The target was the transcription elongation factor GreA/GreB N-terminal domain-containing protein.

Target sequence: MTTILTVEGVKKIKEELEYVISSKLLEVEQRLELIRKHGGDIKDATEERDFYKGRIPYLENMLATAKIVGRE

Starting antibody Fv, numbered sequentially along each chain: VH: EVQLVESGGGLVQPGGSLRLSCAASGFSISRDVIHWVRQAPGKGLEWVASIQPYFDALSYADSVKGRFTISADTSKNTAYLQMNSLRAEDTAVYYCARQPDPTSRRKYSSPIDYWGQGTLVTVSS VL: DIQMTQSPSSLSASVGDRVTITCRASQSIGNNLAWYQQKPGKAPKLLIYSANRLQSGVPSRFSGSRSGTDFTLTISSLQPEDFATYYCQQNLLPPATFGQGTKVEIK

Folding the sequences together gives this model.
């Protein structure tokens, strides 16, 4: 399936993808490691990690299937 | 209160055109995904097209590619589906539906959470 | 595209019965699955999101579960208002893909 994007759309997707990988996923994986070591309720952090892990393929699929067009 | 209201359905001959509207209220469509999903009489749900205005991102089902055009006017908080070269198999109730921004910073999944009432499109001689 | 295979296509049950409906994804989708209820002449209504989380206002007799790529919607004690068609839908990757639906009829 093809995702139709503009150049600015591609830039926005790449910025969001970098944010999810470099900030959100990394932070939640570190929190999960602390919970595994020290105990506690892992459910909320596990769901959060799964959400971010799901968003990466969503954004990557948009880029991988992109057909770039002009806005005019 | 979140609402989606479809309009523009009707009876049209094969080869004809219709434009559907999806007027949103209670939220801004600018960052969300608006889907058009259709349901032929007695059949299941079939995804047709999607738009996410923030990314200028559009997508279409193979069955409508080249014939349908999805668009949005964020200043009117409205999405549109322009349907050209209509065929009998396009006969269906057309729903618009909201999916909260899938890239939002919320910690849980963003499903399609609100649907309009649907507008009937009948393509018949 | 991710295919959702839903079963059964229809079932008959009595008020008070435990009802289960299954969907299988053609690839791993994690918990990126929703369940919808649709009554005749009406739009679908969200019941379950993230595979097992209950939408606000949905009765607690509805529940969802996942085992690998297999997902189950359970109605613990069927009520007369639960007569409807149920759909699963994956939201991991575009396009949004739906199961073919399960029609629940009251005996």
């Amino acid at each position: 399936m093809t995702t139709i994007l503009t150049v600015e759309g591609v830039k926005k997707i790449k910025e969001e993808l970098e944010y999810v990988i470099s900030s959100k996923l990394l932070e939640v994986e570190q929190r999960l490691e602390l919970i595994r070591k020290h105990g506690g309720d892992i459910k909320d952090a596990t769901e959060e990690r799964d959400f971010y892990k799901g968003r990466i393929p969503y954004l990557e699929n948009m880029l991988a299937t992109a057909k770039i067009v002009g806005r005019e | 209160e979140v609402q989606l209201v479809e309009s523009g359905g009707g009876l049209v001959q094969p080869g004809g055109s219709l434009r559907l509207s999806c007027a949103a209220s209670g939220f801004s469509i600018s960052r969300d995904v608006i889907h058009w999903v259709r349901q032929a009489p007695g059949k299941g749900l079939e995804w047709v097209a999607s738009i996410q205005p923030y990314f200028d991102a559009l997508s279409y089902a193979d069955s409508v590619k080249g014939r349908f055009t999805i668009s949005a006017d964020t200043s009117k908080n409205t999405a549109y589906l322009q349907m050209n070269s209509l065929r009998a198999e396009d006969t269906a109730v057309y729903y618009c539906a909201r999916q909260p921004d899938p890239t939002s910073r919320r910690k849980y999944s963003s499903p399609i959470d609100y649907w309009g009432q649907g507008t009937l499109v009948t393509v018949s001689s | 595209d991710i295919q959702m295979t839903q079963s059964p296509s229809s079932l008959s049950a009595s008020v008070g019965d435990r009802v289960t409906i299954t969907c299988r994804a053609s690839q791993s989708i994690g918990n990126n699955l929703a369940w919808y209820q649709q009554k005749p002449g009406k739009a679908p209504k969200l019941l379950i999101y993230s595979a097992n989380r209950l939408q606000s206002g949905v009765p607690s007799r509805f529940s969802g579960s996942r085992s690998g790529t297999d997902f189950t919607l359970t109605i613990s004690s069927l009520q007369p208002e639960d007569f409807a068609t149920y759909y699963c839908q994956q939201n991991l990757l575009p396009p949004a893909t739906f199961g073919q639906g399960t029609k629940v009829e009251i005996k």

All structures and binding effects described here were computed, not measured.

## Round 1

Heavy Y54D/F55M/S109F lowered predicted affinity, so the starting design remained the running best. In CDR-H2, Asp54 kept the backbone hydrogen bond to target Lys12 but lost the tyrosine's packing against it. Met55 stayed on target Lys12 and Ile13 while trading Met62 for Glu16. In CDR-H3, Phe109 settled against target Phe51, which serine had only grazed, but heavy Thr103 left target Leu59. Giving up two aromatic rings may have cost more than the new one returned.

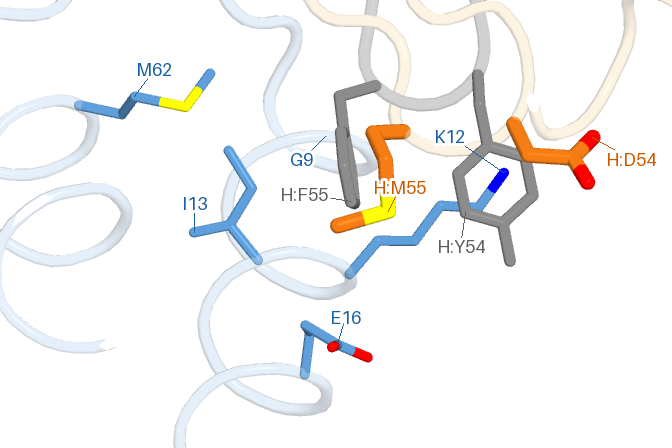
Heavy F55M and Y54D near target Lys12, Ile13, Glu16 and Met62, with old side chains gray, new ones orange and target residues blue. Only one of the repeated predictions is pictured each time, with dashes for its possible hydrogen bonds; some don't hold up in repeat predictions, and the text doesn't count them.

## Round 2

Light N91Y/P94L, in CDR-L3, brought a predicted affinity gain and became the running best. Position 91 had no lasting target contact before or after. Leu94 kept the proline's packing on target Tyr58, reached Met1 and formed a backbone hydrogen bond to Asn61. Leucine offers a longer hydrophobic side chain and a backbone NH that proline lacks, so it was the likelier contributor, though it was not tested alone.

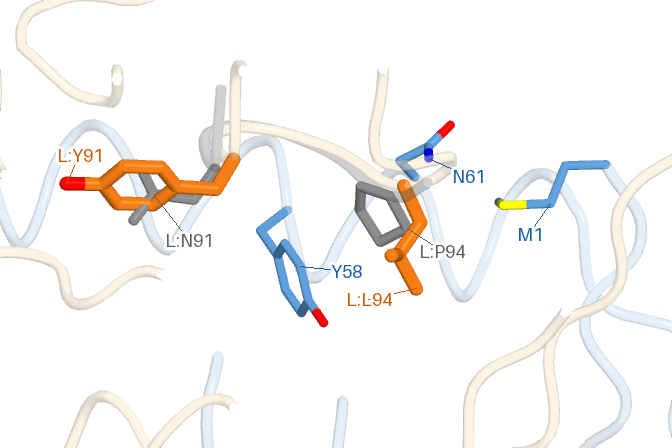
Light P94L and N91Y with target Met1, Tyr58 and Asn61.

## Round 3

The computed verdict on heavy A57V/Y108L was a loss, and the pair was dropped. Val57 in CDR-H2 packed against target Leu5 and Met62, which alanine had only brushed. Leu108 in CDR-H3 stayed as loosely placed by target Glu47 and Phe51 as the tyrosine. Heavy Arg105 gained a salt bridge to target Glu16, but heavy Phe55 lost target Leu59 and heavy Pro102 lost target Arg55. The bulkier valine may have unsettled its neighbors.

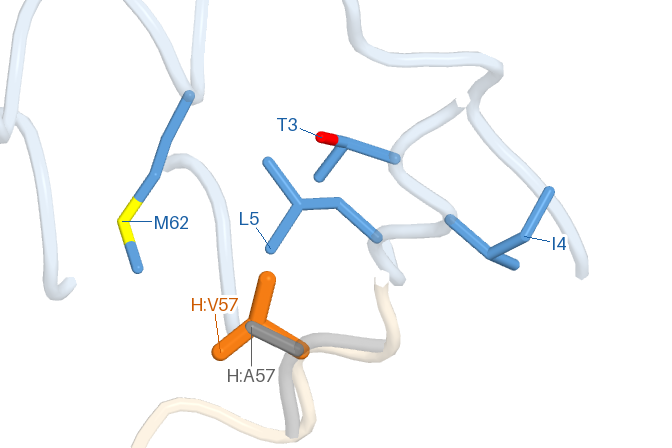
Heavy A57V with target Thr3, Ile4, Leu5 and Met62.

## Round 4

Following heavy P102E, the binder was predicted to bind more strongly, and the change was carried forward. This CDR-H3 proline had packed on target Arg55; glutamate instead made a backbone hydrogen bond to it and lay against target Phe51. Heavy Gln52 also gained a hydrogen bond to target Tyr58 and packing on Met62, while heavy Lys107 moved from target Asp44 to Glu48. Glu102 made no salt bridge, so a better-seated loop seemed likelier than charge pairing as the cause.

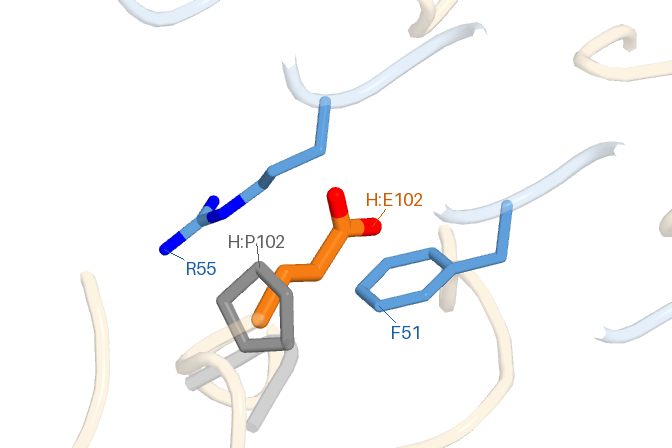
Heavy P102E with target Phe51 and Arg55.

## Round 5

According to the prediction, heavy E102R/Y108L/S109V made the binder worse at holding the target, and the set was discarded. Arg102 lost both the bond to target Arg55 and the packing on Phe51, plausibly because the two arginines repelled each other. Leu108 gained packing on target Glu48 and Phe51, but Val109 lost the Phe51 contact that serine had by then acquired. Heavy Gln52 also released target Tyr58 and Met62.

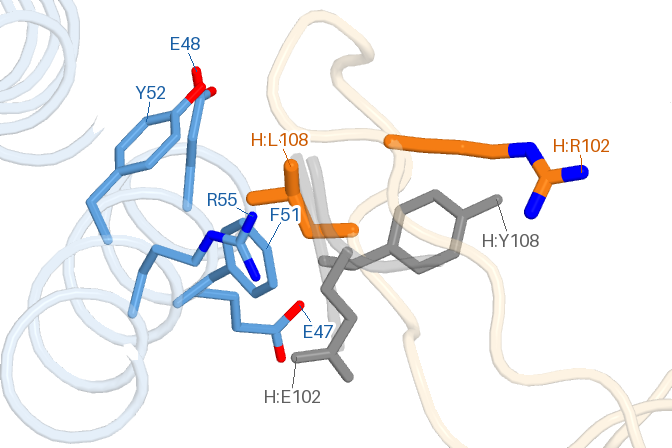
Heavy Y108L and E102R with target Glu47, Glu48, Phe51, Tyr52 and Arg55.

## Round 6

Heavy Y108F left predicted affinity about the same and was not kept. Tyrosine had skimmed target Phe51, and phenylalanine skimmed both Phe51 and Glu47. The hydroxyl apparently contributed little in this design.

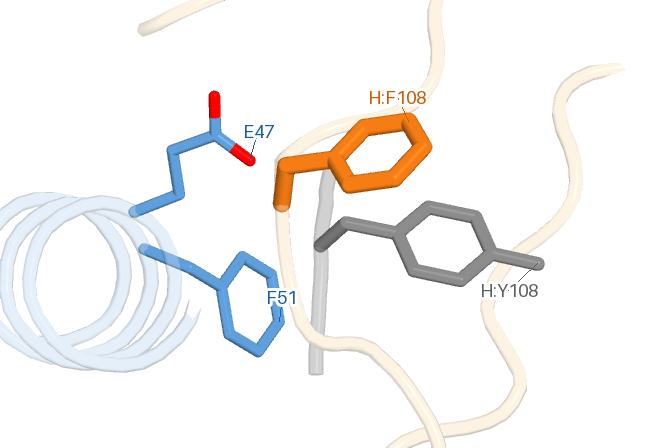
Heavy Y108F with target Glu47 and Phe51.

## Round 7

Heavy R106S registered as roughly neutral for predicted affinity, so the running best stood. The CDR-H3 arginine had made only glancing contact with target Phe51 and Tyr52, and its charge appeared dispensable. Serine sat more closely on Phe51, while light Leu94 lost its packing on target Tyr58.

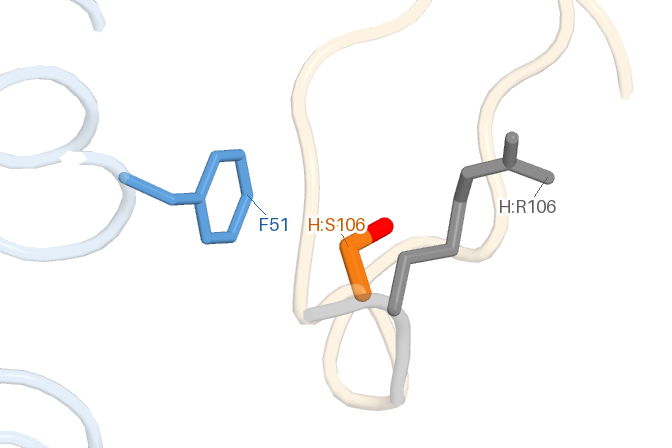
Heavy R106S with target Phe51.

## Round 8

The computed verdict on heavy Y54L was neutral, and tyrosine was retained. By this stage Tyr54 offered only a backbone hydrogen bond to target Lys12, which leucine reduced to a faint contact. Neither the ring nor that bond seemed essential.

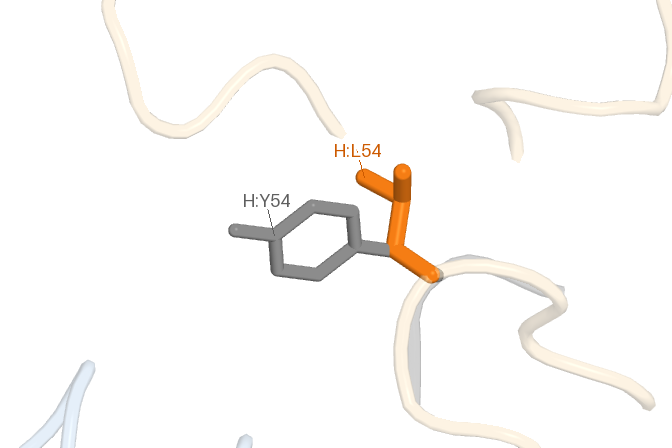
Heavy Y54L, with no target residue close enough to be drawn.

## Round 9

Following heavy L58Y/E102A and light L92A, the binder was expected to bind about as strongly as before, and none was adopted. Heavy Tyr58 in CDR-H2 preserved the backbone-to-backbone hydrogen bond with target Ile4 and added packing on it. Heavy Ala102 left target Phe51 but kept the backbone bond to Arg55, which therefore did not need a carboxylate. Light Ala92 gave up target Gly54 and only brushed target Tyr58. Gains and losses may have canceled.

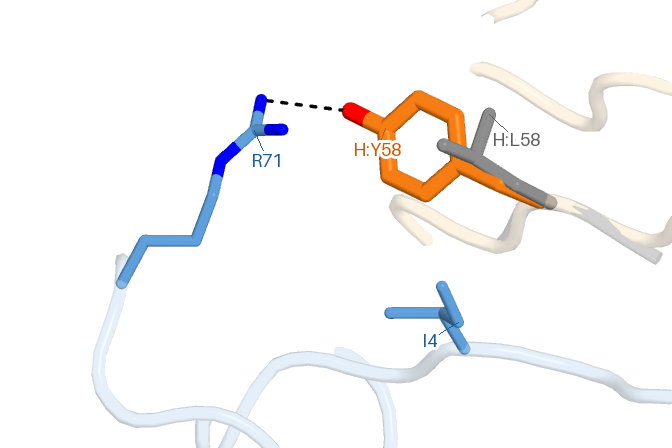
Heavy L58Y with target Ile4 and Arg71.

## Round 10

According to the prediction, heavy T103K made the binder no better or worse at holding the target, and it was set aside. The CDR-H3 threonine had lightly touched target Glu16, Phe51 and Arg55, whereas lysine found no stable partner. Heavy Arg106 formed a salt bridge with target Glu16 but also approached the like-charged Arg55, and heavy Glu102 and Ser109 came off target Phe51. The loop seemed to rearrange without net benefit.

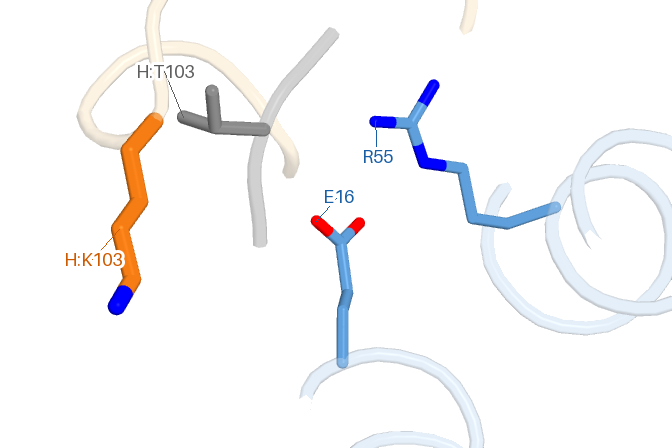
Heavy T103K with target Glu16 and Arg55.

## Round 11

Heavy S104L/Y108I kept predicted affinity about level and went no further. Ser104 in CDR-H3 had hydrogen-bonded to target Glu16 through both backbone and side chain; leucine lost those bonds and retained only the packing on target Tyr19. Ile108, like tyrosine, just grazed target Phe51. The bonds may have been worth little because water competes well for exposed polar groups.

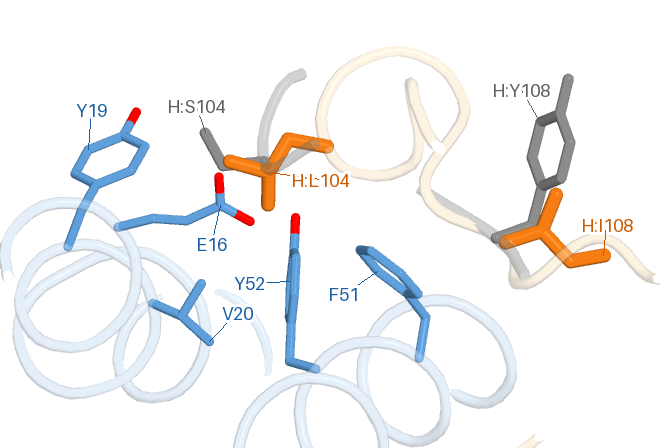
Heavy S104L and Y108I with target Glu16, Tyr19, Val20, Phe51 and Tyr52.

## Round 12

Heavy T103S had no clear effect on predicted affinity, leaving the running best in place. Removing the methyl group ended the slight contacts with target Glu16, Phe51 and Arg55. Together with the lysine result, this suggested that the side chain carried little of the binding in this design.

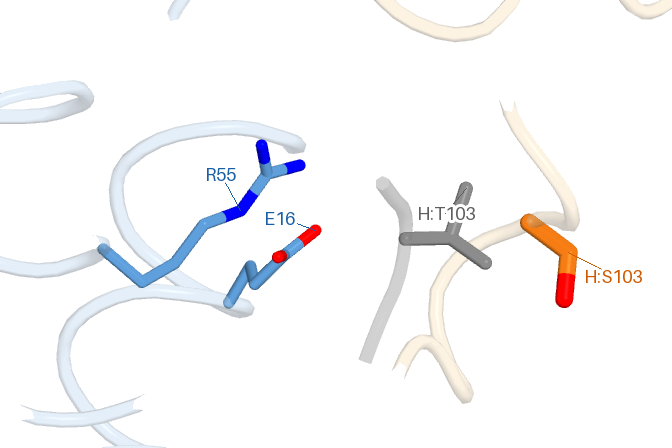
Heavy T103S with target Glu16 and Arg55.

## Round 13

The computed verdict on heavy D56N/A57I/R106P was a large loss, and all were rejected. Asn56 in CDR-H2 lost the aspartate's hydrogen bond to target Thr6, perhaps because a neutral amide is a weaker acceptor. Ile57 packed on target Leu5, Ile13 and Met62, but heavy Phe55 again left target Leu59, and heavy Gln52 lost target Tyr58 and Met62. Pro106 remained marginal at target Phe51, though it may have constrained CDR-H3. Crowding at position 57 would fit Round 3, but no single cause was isolated.

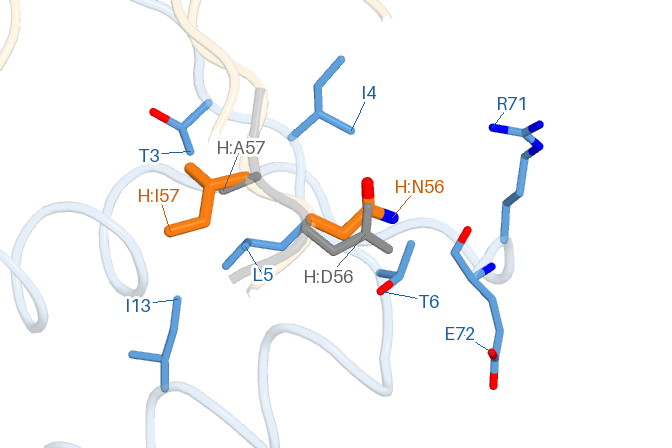
Heavy A57I and D56N with target Ile4, Leu5, Thr6, Ile13 and Arg71.

## Round 14

Following heavy I29V/P111A and light A96L, the binder was predicted to bind more strongly and became the running best. These positions, in CDR-H1, CDR-H3 and CDR-L3 respectively, had no persistent target contact before or after. Elsewhere, heavy Arg31 gained a salt bridge to target Glu16 while nearing Arg55, and heavy Asp56 packed on target Thr6. Heavy Gln52 lost target Tyr58 and Met62, and heavy Ser59 left target Met1. The contacts did not explain the gain, which may have come from loop shape.

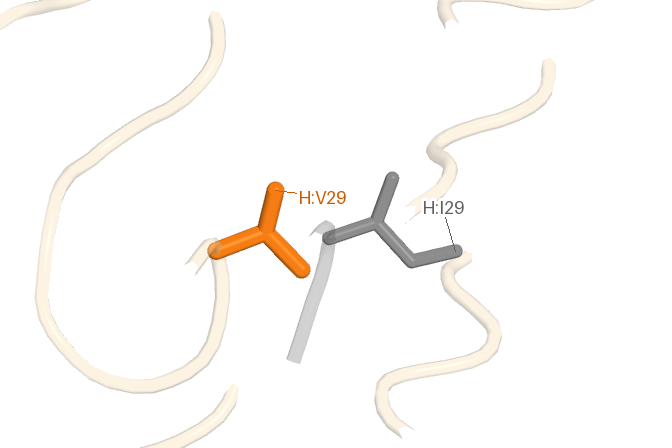
Heavy I29V, with no target residue close enough to be drawn.

## Round 15

According to the prediction, heavy V33L/S109L made the binder worse at holding the target, so the running best was unchanged. Leu33 in CDR-H1 reached target Tyr58 no better than valine, while Leu109 packed on target Phe51, which serine had only brushed. Heavy Arg31 lost its salt bridge to target Glu16, and heavy Asp56 its hydrogen bond to target Thr6. The added bulk may have shifted the loops, at a cost that new hydrogen bonds to target Tyr58 and Arg55 did not cover.

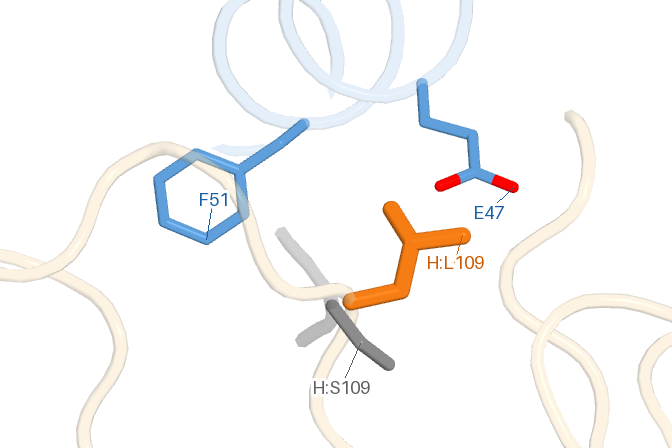
Heavy S109L with target Glu47 and Phe51.

## What the target wanted

The best design overall came from Round 14 and carried heavy I29V/P102E/P111A and light N91Y/P94L/A96L. It was predicted to bind far better than the start, with a confidently modelled interface.

Final sequence: VH: EVQLVESGGGLVQPGGSLRLSCAASGFSVSRDVIHWVRQAPGKGLEWVASIQPYFDALSYADSVKGRFTISADTSKNTAYLQMNSLRAEDTAVYYCARQPDETSRRKYSSAIDYWGQGTLVTVSS VL: DIQMTQSPSSLSASVGDRVTITCRASQSIGNNLAWYQQKPGKAPKLLIYSANRLQSGVPSRFSGSRSGTDFTLTISSLQPEDFATYYCQQYLLLPLTFGQGTKVEIK

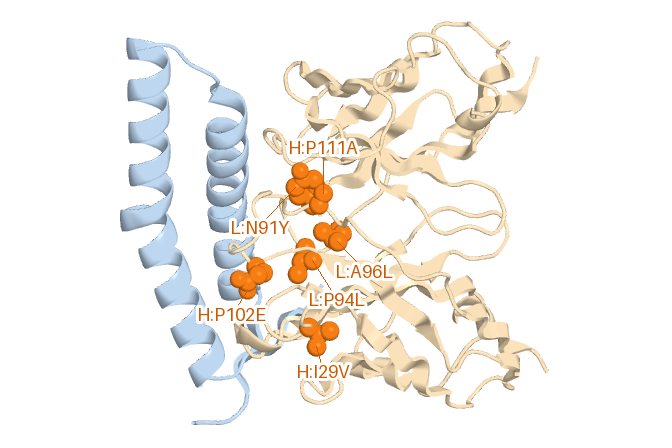
The final complex, with the target pale blue, the binder pale orange and side chains that differ from the start as orange spheres.

Along the target's N-terminal strand, the predictions favored backbone pairing, heavy Leu58 with target Ile4 and heavy Tyr60 with target Thr2, plus heavy Asp56 as an acceptor for target Thr6. On the helices they favored hydrophobic side chains: heavy Phe55 against target Lys12, Ile13, Glu16 and Leu59, and the light leucines at 92 to 94 across target Pro57, Tyr58 and Asn61. Light Leu94 also bonded to Asn61 through its backbone and covered target Met1 with light Pro95 and heavy Trp47.

Complementary charges completed the final model, with heavy Arg31 pairing with target Glu16 and heavy Asp101 with target Arg55. Heavy Glu102, the only gain traced to a single change, no longer made a direct contact there, suggesting a role in loop shape. Heavy Thr103 and Tyr108 covered target Phe51, although both had tolerated substitution earlier.

The predictions weighed against larger hydrophobic residues at heavy 57 or 109, arginine at heavy 102, and losing heavy Phe55 or Asp56. Each appeared only alongside other changes, so these cautions remained inferences. Extra packing at one position repeatedly came with lost contacts elsewhere, and the predictions favored preserving the fit of the whole interface.